# Nanobody edits against a TIM barrel domain protein

The target was a xylose isomerase-like TIM barrel domain-containing protein from a Verrucomicrobiota bacterium, possibly just one domain of it. The site combined a helical stretch with neighbouring loops, offering aromatic and aliphatic side chains alongside exposed backbone.

Target sequence: MLDEIAAPHVGYWHDMGHIQIKENLGFLDHAEWLRTIAHRTIGCHMQDVNWPGQDHQPPFLGDMKLEPLTRLLPENCQIVWELSPRLSSEEVIQSRGIWKERFGE

Starting nanobody (VHH): QVQLVESGGGLVQAGGSLRLSCAASGSIGKYYVMGWYRQAPGKQRELVAAITVVGKLKYADSVKGRFTISRDNAKNTVYLQMNSLKPGDTAVYYCNLALVTYGYYPEYWGQGTQVTVSS

This is the structural model for those sequences.
Amino acid sequence: MLDEIAAPHVGYWHDMGHIQIKENLGFLDHAEWLRTIAHRTIGCHMQDVNWPGQDHQPPFLGDMKLEPLTRLLPENCQIVWELSPRLSSEEVIQSRGIWKERFGE
Amino acid sequence: QVQLVESGGGLVQAGGSLRLSCAASGSIGKYYVMGWYRQAPGKQRELVAAITVVGKLKYADSVKGRFTISRDNAKNTVYLQMNSLKPGDTAVYYCNLALVTYGYYPEYWGQGTQVTVSS
């Protein structure tokens, strides 16, 4: 699908939530997908998911085993957080703190 | 719109069994999860068991080995077979259907059925 619409400078943007939802439903293995597509991956829409499909949760405050999955992203992958606008500032601060602890920013 | 109709609750002695049913009707969509949650007085509602559109199962640790969820696709109906019931299983049990679409996750709930397990 991406290859059908890709221009020479367009890479794959991984949606952490959407792929986790597909895994939760039983359609694929998230880690295996990340390994398979890594050579084309240039960016990631970062989020957590409350099982089975409540996406846009703050990283580390949902149900995903997020750290091992995130470490499968390529070294130069651009990460953009996709959070629900309904989150409290306390939740965002907590999530950002855990992220900094695990990844250094 | 989805409607869920539960049945099968009641009063049972510890060690006994009950079978819950939940029939779904309406615009169910292609990707969904059906399951059962329960809520005891003074406690939060918790997942008991769920089954996905492809048949992947999920159980709460507290019910593994005692409860079995299954589905009849022709009737859009899920069943919860509850064996070896304990007084701690006493709760209102709610059928749930979650439509899984990216960025939009409507959930539908039954009205609940009381399960009471006596010593």

Numbering runs sequentially along each chain and follows no antibody scheme. All structures and binding changes came from a prediction model, with nothing measured at the bench. Each mutant was built on the incumbent, the best design so far, and compared with it.

## The CDRs around target Trp51 and Leu25

The first mutant combined p.Val33Leu (CDR1), p.Ala50Lys (CDR2) and p.Tyr102Gly (CDR3), and predicted binding was much weaker. Val33 and Ala50 had both rested on target Trp51, with Val33 also touching target Pro52, while Tyr102 met target His18 and Ile21. No reliable pose emerged. Extra bulk and charge beside the indole may have been hard to accommodate, though no edit was isolated.

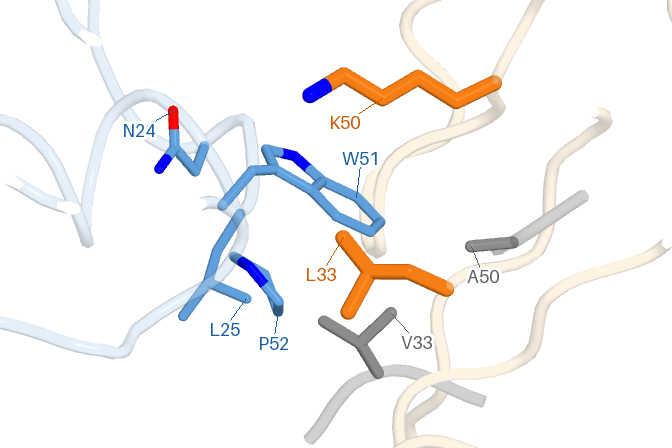
The edits p.Val33Leu and p.Ala50Lys near target Leu25, Trp51 and Pro52, with old side chains gray, new ones orange and target residues blue. These views use one predicted model apiece and draw its polar contacts as dashes; the discussion ignores those that don't recur across predictions.

Together, p.Tyr32Phe (CDR1), p.Lys56Glu (CDR2) and p.Tyr105Phe (CDR3) were predicted to diminish binding. Tyr32 had only grazed target Leu25, Tyr105 lay on target Gly53 and Gln54, and Lys56 hydrogen-bonded to the backbone of target Glu23. The pose became uncertain. Glutamate cannot donate that bond, making the charge reversal a plausible suspect.

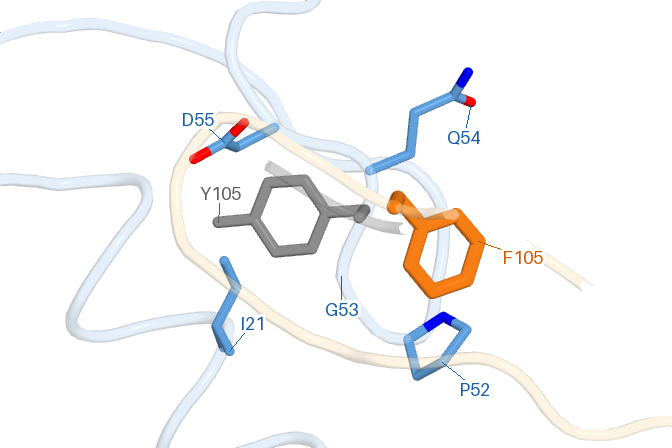
The edit p.Tyr105Phe beside target Pro52, Gly53, Gln54 and Asp55.

With p.Thr52Leu and p.Lys56Arg in CDR2 and p.Gly103Gln in CDR3, predicted binding was far weaker. All three original residues had formed hydrogen bonds: Thr52 to the target Leu25 backbone, Lys56 to the target Glu23 backbone, and Gly103, through its own backbone, to target Asp55. The model could not settle on a pose. Leucine lacks threonine's hydroxyl, and all three replacements needed more room.

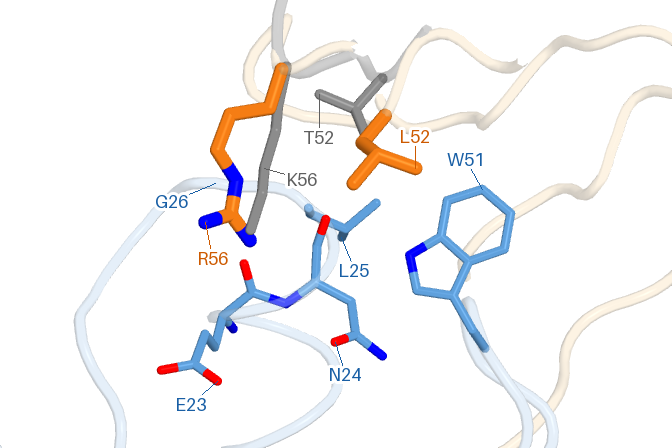
The edits p.Thr52Leu and p.Lys56Arg near target Glu23, Leu25 and Gly26, with the mutant laid onto the earlier design's pose.

The CDR2 pair p.Ala50Val and p.Val53Ala also gave weaker predicted binding. One added branching against target Trp51, and the other trimmed a side chain that had touched target Phe27. With no dependable pose, crowding and lost packing both remained possible explanations.

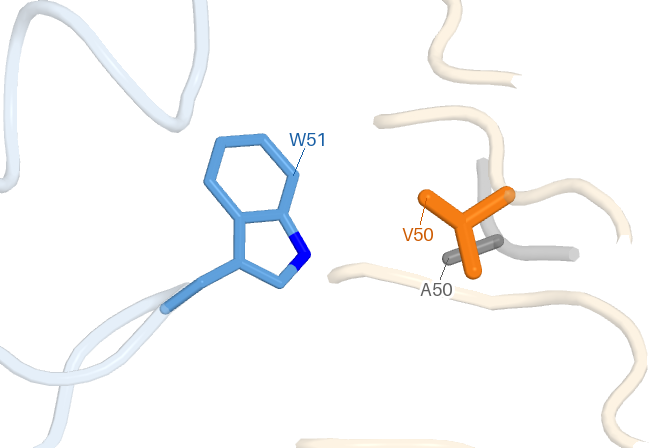
The edit p.Ala50Val next to target Trp51.

## CDR3 and its CDR1 and CDR2 neighbours

Combining p.Tyr102Arg with p.Gly103Ala was predicted to diminish binding. Neither new residue held a steady contact, so the packing on target His18 and Ile21 disappeared along with the bond to target Asp55. Glycine permits backbone angles that alanine disfavors, which might have mattered in this loop.

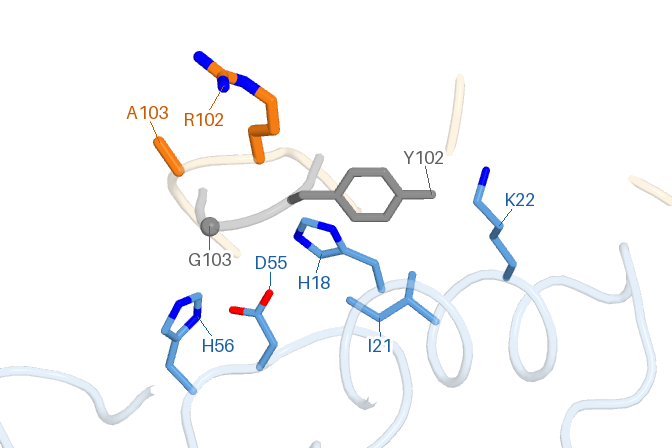
The edits p.Tyr102Arg and p.Gly103Ala near target His18, Ile21 and Asp55.

The single CDR3 edit p.Leu99Asn was predicted to boost binding, and this mutant became the incumbent. Neither leucine nor asparagine touched the target consistently, so contacts did not explain the gain. A smaller, polar side chain may have suited the loop's conformation.

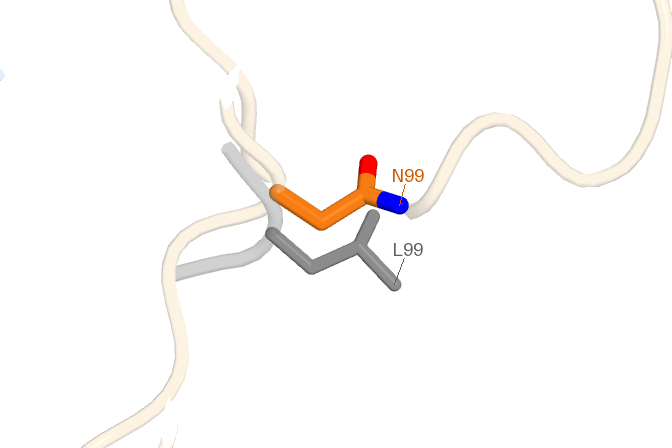
The edit p.Leu99Asn, with no target residue close enough to draw.

Next came p.Tyr102Leu, which left predicted binding about the same and was not kept. Leucine still met target His18 but no longer reached target Ile21, while binder Val100 picked up target Pro52. The aromatic ring appeared dispensable in this background.

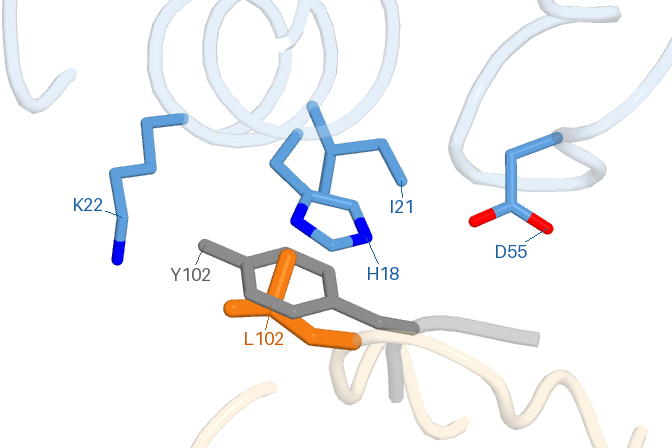
The edit p.Tyr102Leu near target His18 and Ile21.

For p.Val33Trp, p.Lys58Val (CDR2) and p.Tyr102Arg together, predicted binding was much weaker. Val33 and Lys58 had both lain against target Trp51, and Tyr102 against the target helix. The mutant could not be placed with confidence. A second indole may have overfilled the space by target Trp51, just as valine removed lysine's long reach.

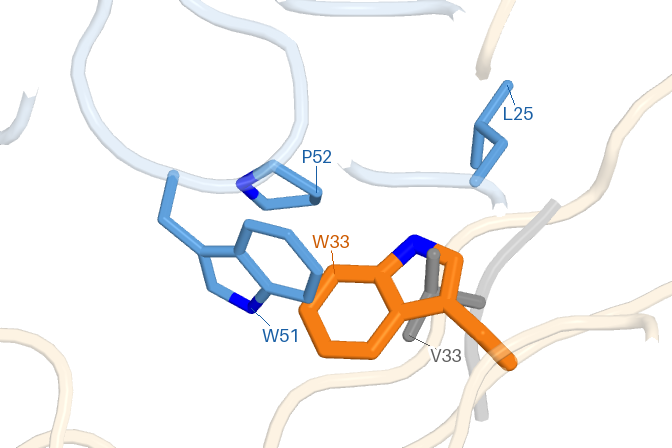
The edit p.Val33Trp near target Leu25, Trp51 and Pro52.

Predicted binding was essentially unchanged by p.Tyr31Ser in CDR1, so the incumbent stayed. Tyrosine had covered target Leu25 and Phe27, whereas serine merely brushed Leu25. That ring evidently contributed little net benefit.

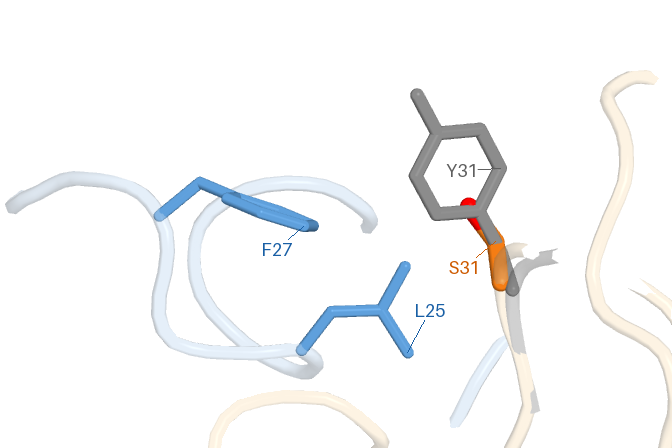
The edit p.Tyr31Ser beside target Leu25 and Phe27.

## The binder face over target Trp51 and Pro52

Pairing p.Val33Thr with p.Lys58Leu made predicted binding weaker. Both residues still contacted target Trp51, and Thr33 kept target Pro52, which binder Ala98 now touched too. The losses came elsewhere: binder Lys56 left target Leu25, Tyr102 left target Ile21, and Gly103 lost its bond to target Asp55. Changes on this face seemed to spread across the interface.

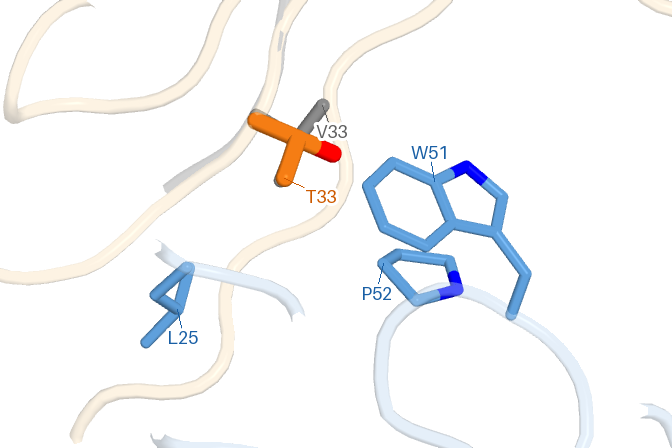
The edit p.Val33Thr near target Trp51 and Pro52.

The trio p.Val33Leu, p.Thr101Ile (CDR3) and p.Tyr102Asn was predicted to diminish binding sharply. Leu33 touched target Leu25 and Trp51 but not Pro52, and neither Ile101 nor Asn102 made steady contact. The binder shifted, gaining contacts that included its Tyr37 on target Trp51, but losing the hydrogen bonds from Thr52 and Lys56 to the target backbone. The longer leucine may have pushed it out of register.

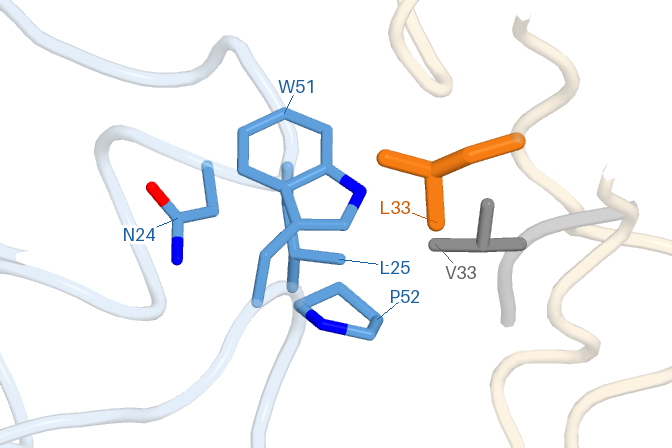
The edit p.Val33Leu near target Leu25, Trp51 and Pro52.

Much weaker predicted binding also followed p.Tyr31Val, p.Val33Leu and p.Thr52Ile. No trustworthy pose remained. Since serine had been tolerated at binder position 31, suspicion fell more on the added bulk at 33 and on Ile52, which lacked a hydroxyl to offer the target Leu25 backbone.

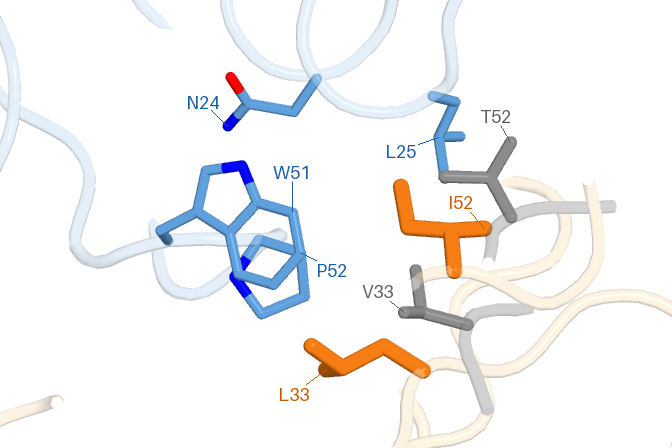
The edits p.Val33Leu and p.Thr52Ile near target Leu25, Trp51 and Pro52.

## CDR3 between the target helix and loop

On its own, p.Tyr102Glu made no appreciable difference to predicted binding and was not adopted. Glutamate gave up the contacts with target His18 and Ile21 and formed no lasting new ones. This suggested that the earlier losses involving binder position 102 owed much to the accompanying edits.

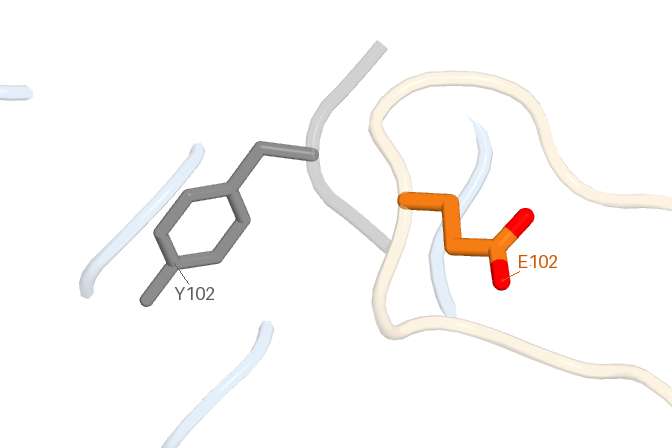
The edit p.Tyr102Glu, with the old binder laid onto the new pose and no target residue near enough to draw.

A mutant carrying p.Val54Ile (CDR2), p.Lys58Ala and p.Val100Asp (CDR3) had far weaker predicted binding. Val54 had sat on target Gly26 and Phe27, Lys58 on target Trp51, and Val100 on target Leu25. The model found no convincing pose. Burying a carboxylate against leucine is generally costly, and alanine offered the indole little surface, so either could have contributed.

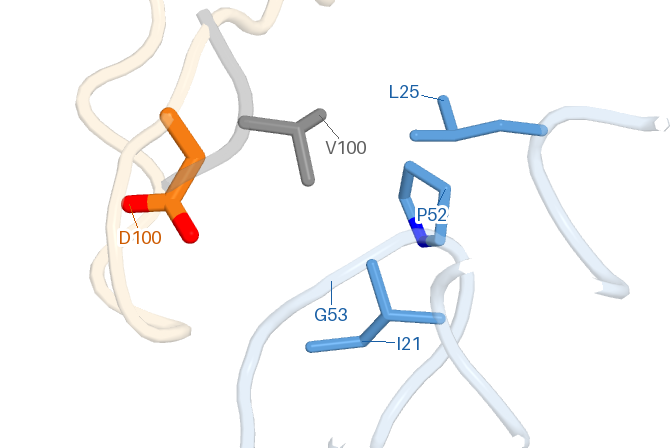
The edit p.Val100Asp among target Ile21, Leu25, Pro52 and Gly53, with the mutant laid onto the earlier design's pose.

With p.Tyr105Arg, predicted binding stayed about level, and the incumbent stood. Tyrosine had lain on target Pro52 and Gly53. Arginine contacted target Gly53 and Gln54, hydrogen-bonded to the Gly53 backbone and formed a salt bridge with target Asp55. Binder Val100 gained packing, but Gly103 lost its own bond to that aspartate, so the gains may have been offset.

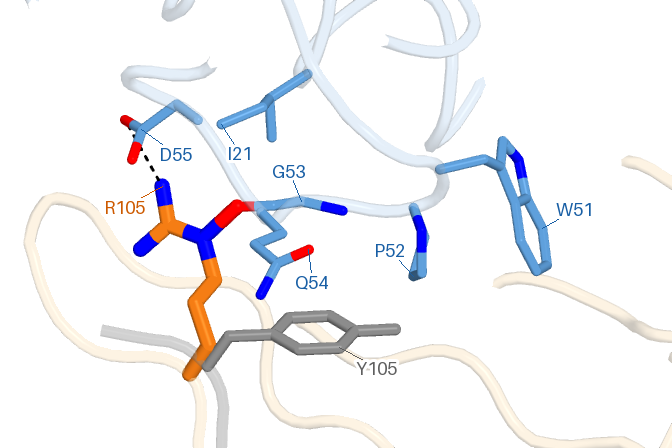
The edit p.Tyr105Arg near target Gly53, Gln54 and Asp55.

## CDR1 and CDR2 around target Leu25

The edits p.Tyr32Thr and p.Thr52Ser were together predicted to boost binding, and both were carried forward. Binder position 32 still only skimmed target Leu25, while Ser52 preserved both the packing on that leucine and the bond to its backbone. Binder Val100 gained target Ile21, Pro52 and Gly53, although Tyr102 left the helix and Gly103 lost target Asp55. Smaller side chains may have let the binder reseat, but neither edit was tested alone.

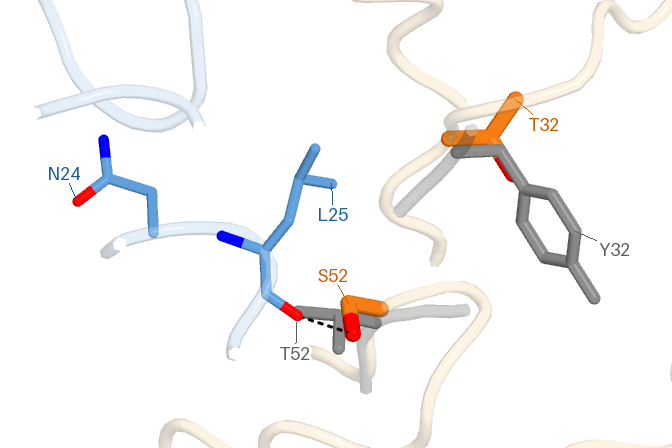
The edits p.Thr52Ser and p.Tyr32Thr near target Asn24 and Leu25.

Predicted binding was stronger with p.Tyr31Asp, p.Val54Met and p.Pro106Ala (CDR3), making this mutant the incumbent. Asp31 kept target Leu25 but gave up Phe27. Met54 spanned target Leu25 and Phe27, where valine had met Gly26 and Phe27, and its flexible nonpolar chain plausibly suited that surface. Position 106 made no steady contact before or after, yet binder Tyr102 now reached target Asp15 and Gly17, hydrogen-bonding to the aspartate. Removing proline may have freed CDR3, though the credit could not be divided.

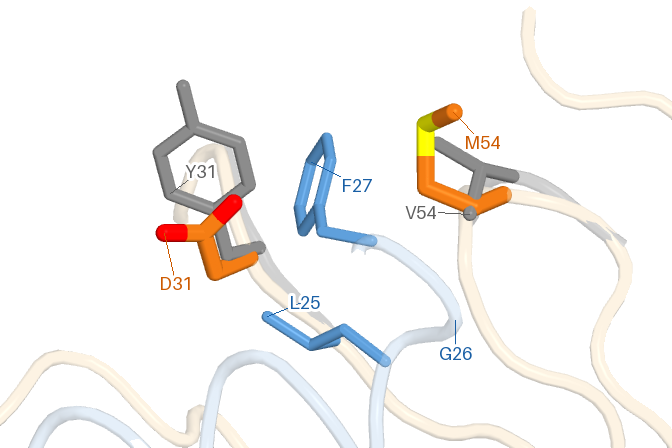
The edits p.Val54Met and p.Tyr31Asp near target Leu25, Gly26 and Phe27.

## The whole interface

That mutant was the best overall, with a confidently modelled interface and much stronger predicted binding than the start. It carried p.Tyr31Asp, p.Tyr32Thr, p.Thr52Ser, p.Val54Met, p.Leu99Asn and p.Pro106Ala.

Final nanobody: QVQLVESGGGLVQAGGSLRLSCAASGSIGKDTVMGWYRQAPGKQRELVAAISVMGKLKYADSVKGRFTISRDNAKNTVYLQMNSLKPGDTAVYYCNLANVTYGYYAEYWGQGTQVTVSS

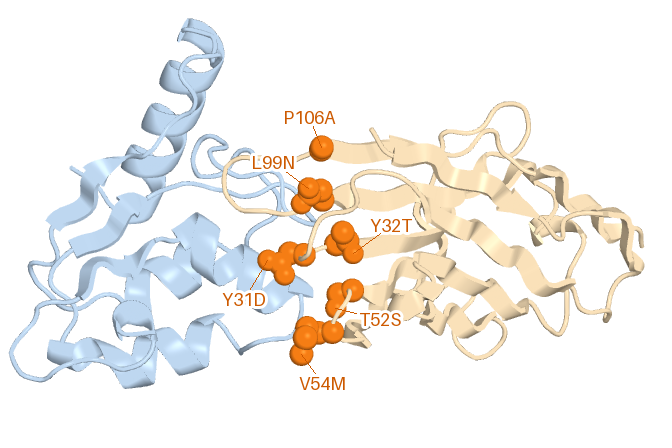
The final complex, with the target pale blue, the binder pale orange and side chains that differ from the start as orange spheres.

The predictions favored compact binder residues, Val33 and Ala50, against target Trp51, supported by framework Leu47 and the long chain of Lys58. Around target Leu25 and Phe27, they favored a small hydroxyl residue at binder position 52 and nonpolar side chains at 54 and 100, with Lys56 bonding to the target Glu23 backbone.

In the final CDR3, Gly103 again bonded to target Asp55, and Tyr102 hydrogen-bonded to target Asp15 and Gln47, although that tyrosine had been replaceable in an earlier background. Binder positions 31 and 105 tolerated polar replacements, and asparagine was preferred to leucine at 99.

The changes to avoid, judging only from combined edits, were bulk at binder positions 33 and 50, loss of the hydroxyl at 52, shortening Lys58, acidic residues at 56 or 100, and any side chain at 103.